# Mutating a minibinder against an Acrocarpospora Wbl protein

The binder covered a mixed surface of a 4Fe-4S Wbl-type domain-containing protein from Acrocarpospora, where nonpolar side chains lay among charged ones on helices and loops.

Target: MTLLQLPRTIAPPNTLSDLNELRLTVMAYGTCRGTTNPDAWFPDEPDWEDDSQEATEARGTHKQTARMLCGGCPVRAECLEAALAEEQLLPRSAIHGIRGARSAWERLKLRRSRQRSATRQTRKAA

Starting binder, 69 residues: SKKELDEQAEIIRAIAEKYLGKYSPKVFKAIEKALDDYDDNKDELSEKTLIQILSAAAYRIIQFLLALQ

The binder's helix 2 ran across target P38, D39, F42 and H96, while helix 3 met target R23, M27, E86 and L90. All structures and binding outcomes here were computed, and none was measured. Each step mutated the reference, meaning the best binder so far.

## Step 1: S24→A and Y59→F

Together, S24→A and Y59→F were strongly disfavored by the calculation. Binder loop residue S24 had touched target P38, and Y59 on helix 3 had rested against target R23 and M27. Each mutation removed a hydroxyl, but the mutant could not be placed reliably, leaving the cause unclear.

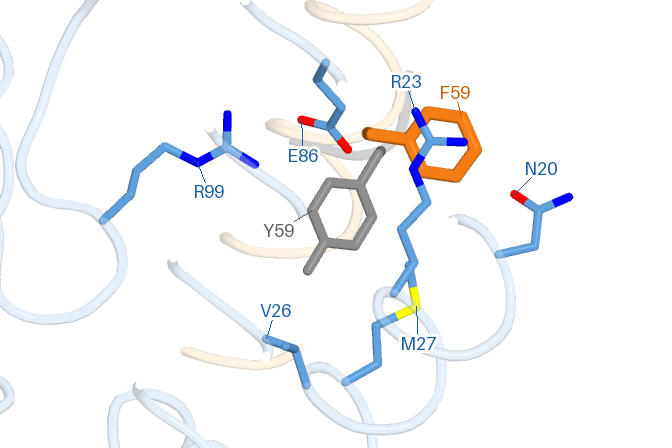
Y59→F near target R23 and M27, with the old side chain gray, the new one orange and target residues blue. Each close-up shows one of several predicted models, with close polar atoms joined by dashes; the description keeps to bonds found in a majority of the models.

## Step 2: F64→M

F64→M on helix 3 was predicted to impair binding. The ring had covered target P38 and F42, whereas methionine reached only F42. Binder S24 and A56 also lost contacts. A flexible chain probably covered this patch less well than a flat ring.

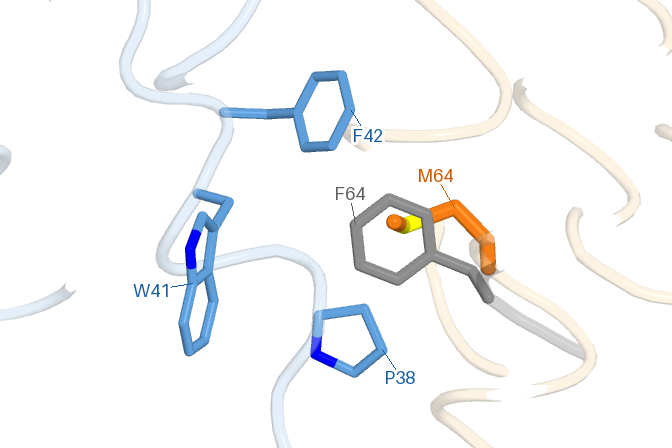
F64→M beside target P38, W41 and F42.

## Step 3: V27→L

Predicted affinity increased with V27→L on helix 2, which became the reference. Leucine gave up target P38 but kept F42 and the backbone hydrogen bond to D39. Binder F64 gained target C32, T35 and W41, so the benefit may have been indirect.

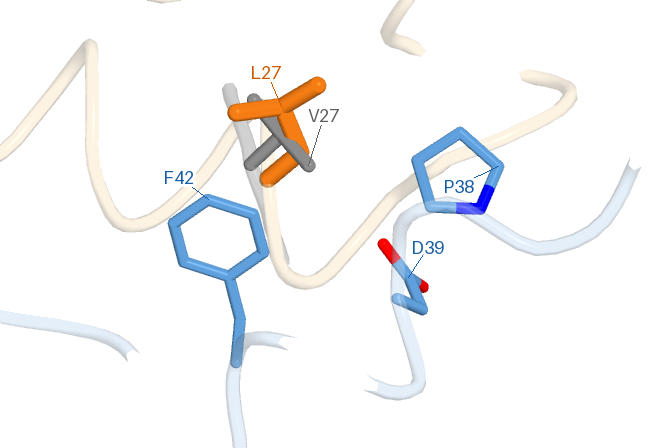
V27→L near target P38, D39 and F42.

## Step 4: L27→V and A34→I

With L27→V and A34→I, the binder was more likely to bind, by the model, and both were kept. Valine regained target P38, and I34 on helix 2 grazed target A94, where alanine had made no lasting contact. Binder D37 and Q52 picked up target P91 and L89, while K33 and F64 lost contacts. Only I34 now differed from the start, which pointed to it as the source of the gain.

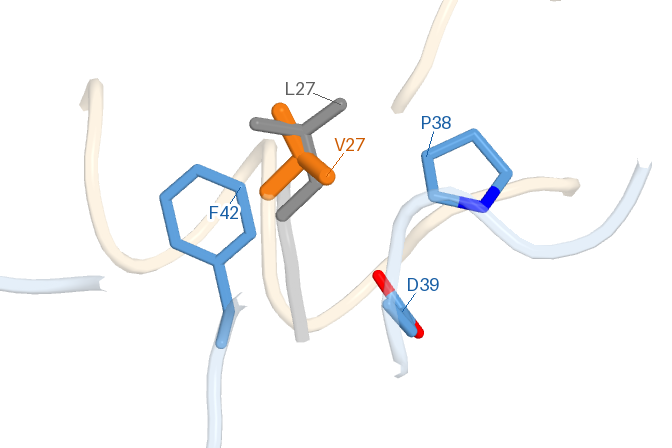
L27→V near target P38, D39 and F42.

## Step 5: S55→G

The calculation disfavored S55→G. This helix 3 serine had hydrogen-bonded to target R23, which glycine only brushed. Losing the bond was the likely cost, and glycine also tends to loosen helices.

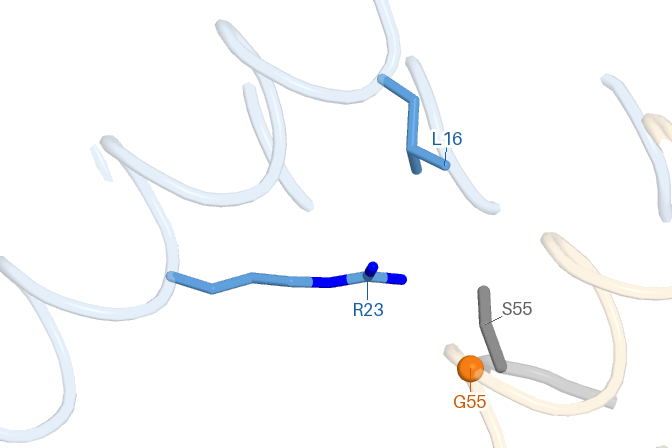
S55→G near target L16 and R23.

## Step 6: F64→M

F64→M, now alongside I34, lowered predicted affinity. Methionine again held target F42 but lost P38, and the salt bridge from binder R60 to target E86 disappeared. New contacts from binder I34 and D37 apparently did not compensate.

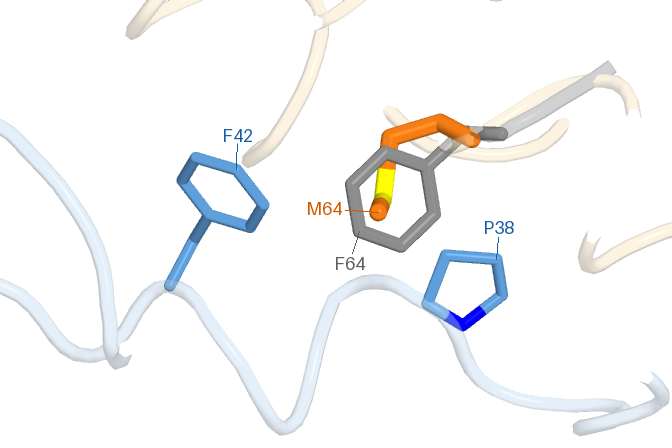
F64→M beside target P38 and F42.

## Step 7: A56→I and Y59→F

A56→I and Y59→F, both on helix 3, were predicted to improve binding and entered the reference. I56 retained alanine's contact with target E86 and added L90, a natural partner for a branched nonpolar side chain. F59 still lay against target R23 and M27 without the hydroxyl. The added packing offered an explanation, but neither mutation was tested alone.

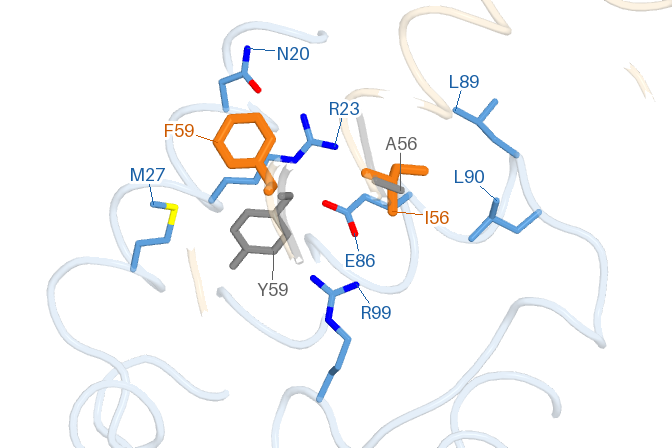
A56→I and Y59→F near target R23, M27, E86 and L90.

## Step 8: A30→I and L68→F

The mutant with A30→I and L68→F was far less likely to bind, by the model. A30 on helix 2 had nestled against target F42 and H96, with a backbone hydrogen bond to H96, and L68 in the terminal loop had touched target P38. No dependable binding arrangement emerged. Either larger side chain might have crowded the interface.

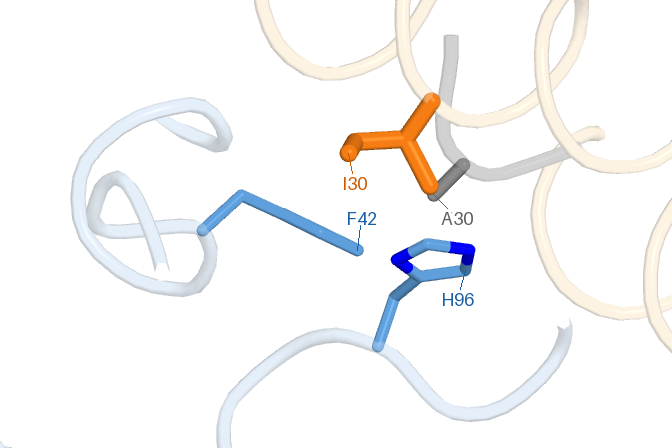
A30→I near target F42 and H96.

## Step 9: K26→L and I56→W

Predicted affinity fell sharply with K26→L and I56→W. The binder sat differently on the target. On helix 2, L26 lacked lysine's backbone hydrogen bond to target D39 and lay against C32, P38, W41 and F42. W56 left target E86 and met L90, P91 and A94. Tryptophan's bulk or the loss of a positive charge near D39 could have driven the shift.

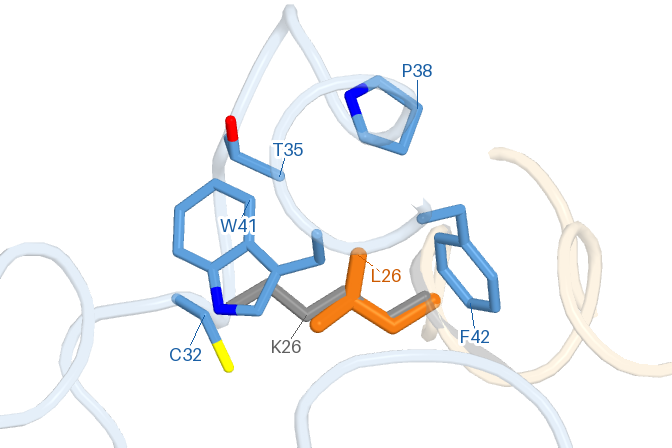
K26→L near target C32, P38, W41 and F42, with the old binder laid onto the new pose.

## Step 10: S24→A

S24→A alone was predicted to impair binding severely. Serine had only skimmed target P38 and D39, and alanine made no persistent contact. Farther away, binder Q52 and I56 lost target L89 and L90, and the R60 salt bridge broke. Serine may have shaped the loop leading into helix 2, which could also explain step 1.

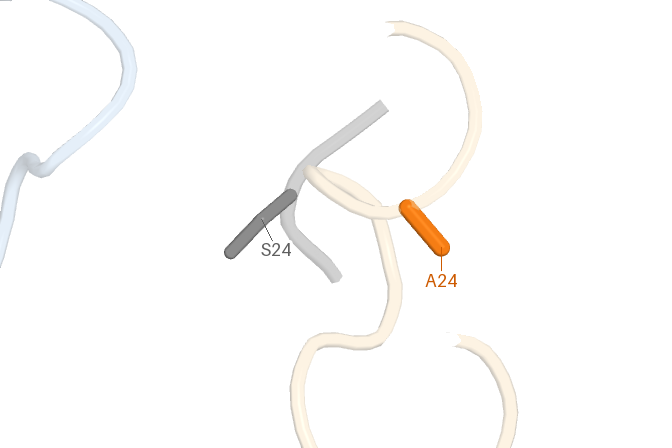
S24→A, with the old binder laid onto the new pose and no target residue close enough to draw.

## Step 11: F64→Y and L66→P

The calculation favored F64→Y with L66→P, and the pair was carried forward. Tyrosine kept target P38 and F42 and extended to T35, a plausible neighbor for its hydroxyl. In the terminal loop, proline settled against target R33, which leucine had only grazed. Binder Q63 gained target M27 and C32, and S24 gained firmer contact with P38 as L68 lost it. Credit could not be divided between the mutations.

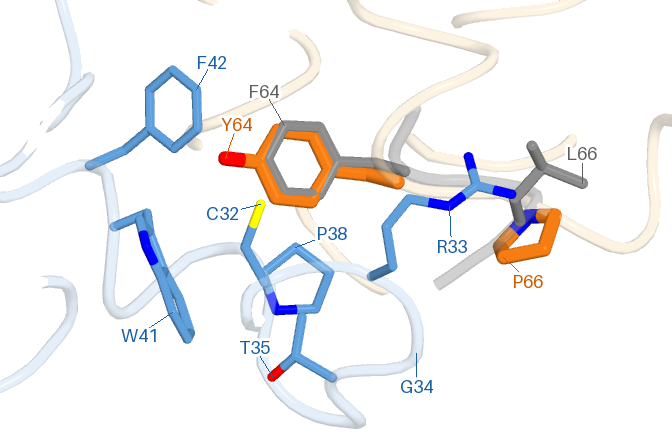
F64→Y and L66→P near target R33, T35, P38 and F42.

## Step 12: I34→M and R60→K

I34→M with R60→K greatly decreased predicted affinity. M34 leaned against target A94 and H96, whereas isoleucine had lightly touched L90 and A94. On helix 3, K60 met target F42 but lost arginine's salt bridge to E86. That loss may have outweighed new hydrogen bonds from binder D37 to target S93 and A94.

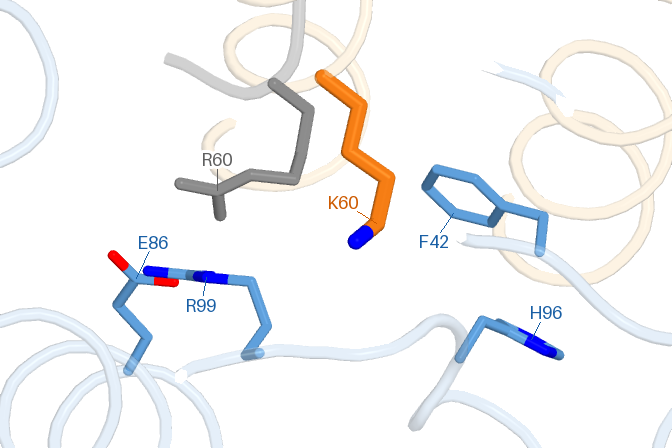
R60→K near target F42, E86, H96 and R99.

## Step 13: D37→F

D37→F on helix 2 made the binder more likely to bind, by the model, and was retained. Aspartate had touched target P91, and phenylalanine covered both L90 and P91. A ring presumably suited this nonpolar patch better than a carboxylate, which is costly to shield from water.

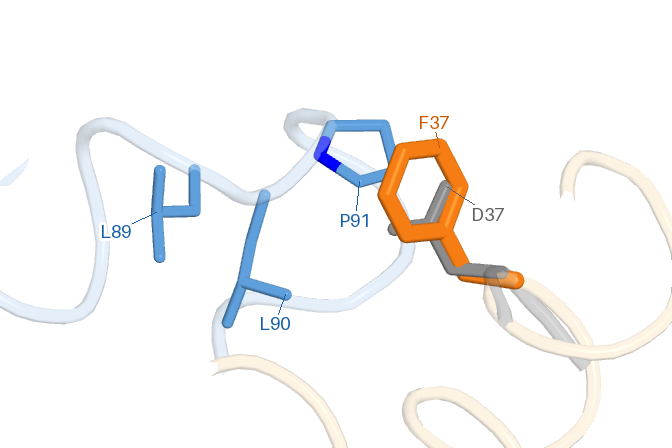
D37→F beside target L89, L90 and P91.

## Step 14: A30→M and R60→K

A30→M and R60→K were heavily disfavored by the calculation. M30 added target A94 to alanine's contacts with F42 and H96. K60 again lacked the E86 salt bridge while remaining near the like charge of target R99. The repeated loss cast suspicion on lysine, although crowding at position 30 was also possible.

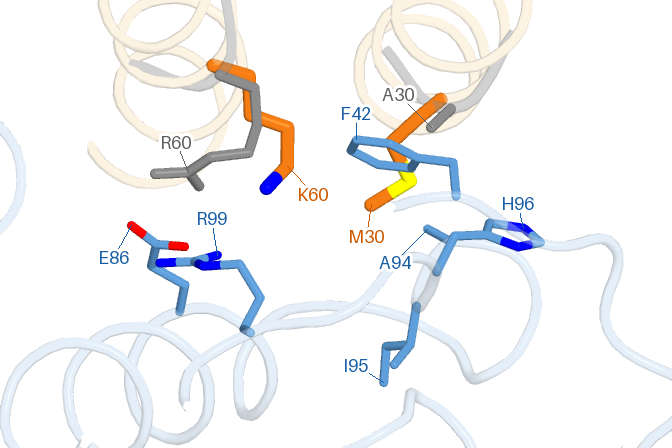
A30→M and R60→K near target F42, E86, A94, H96 and R99.

## Step 15: F59→L

F59→L left predicted affinity about the same, and the reference stood. Leucine met target R23 and M27 as phenylalanine had, suggesting that aromaticity was unnecessary there.

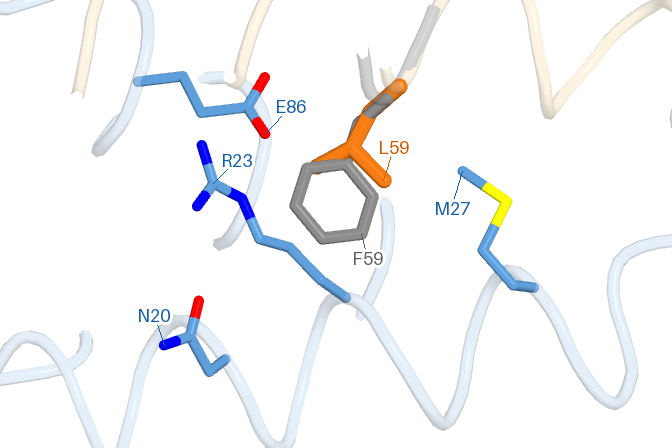
F59→L near target R23 and M27.

## Step 16: T49→V

T49→V on helix 3 made no clear difference to predicted binding and was not kept. These similarly sized side chains both just reached target L89, so the hydroxyl seemed to matter little.

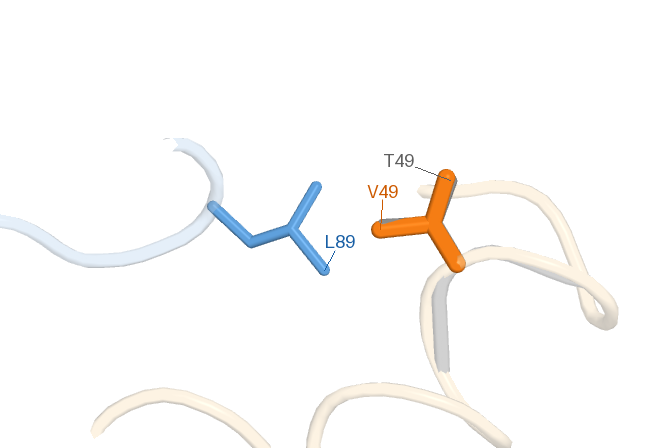
T49→V near target L89.

## Step 17: F59→V

The calculation was largely indifferent to F59→V, so F59 stayed. Valine kept target R23 but fell short of M27, implying that this contact was dispensable.

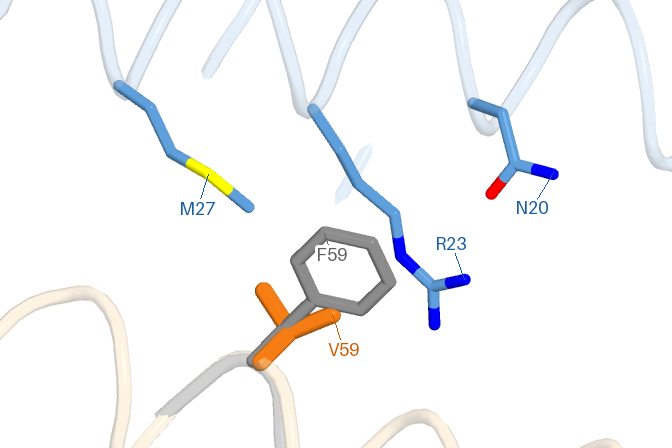
F59→V near target N20, R23 and M27.

## The final design

The best binder came from step 13 and carried A34→I, D37→F, A56→I, Y59→F, F64→Y and L66→P. Its modelled interface was confident, and it was predicted to bind far better than the start.

Final binder: SKKELDEQAEIIRAIAEKYLGKYSPKVFKAIEKILDFYDDNKDELSEKTLIQILSIAAFRIIQYLPALQ

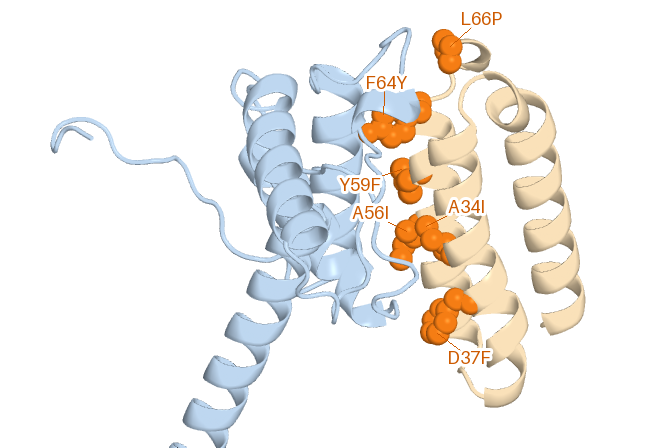
The final complex, with the target pale blue, the binder pale orange and side chains that differ from the start as orange spheres.

## What this target wants

The predictions favored nonpolar coverage of two patches. At target L90 and P91, this came from binder F37, I34 and I56, though I56 was only introduced in a pair. At target P38 and F42, they favored an aromatic ring at binder 64, supported by valine or leucine at 27.

The favored designs also kept several polar residues: binder S24 in the loop, K26 beside target D39, S55 hydrogen-bonded to target R23 and R60 paired with target E86. Binder 59 tolerated several nonpolar sizes, and 49 accepted threonine or valine.

The calculations argued against alanine at binder 24, glycine at 55 and methionine at 64. Lysine at 60, larger residues at 30, and L26 with W56 were disfavored too, but only in paired mutations, so their individual effects remained uncertain.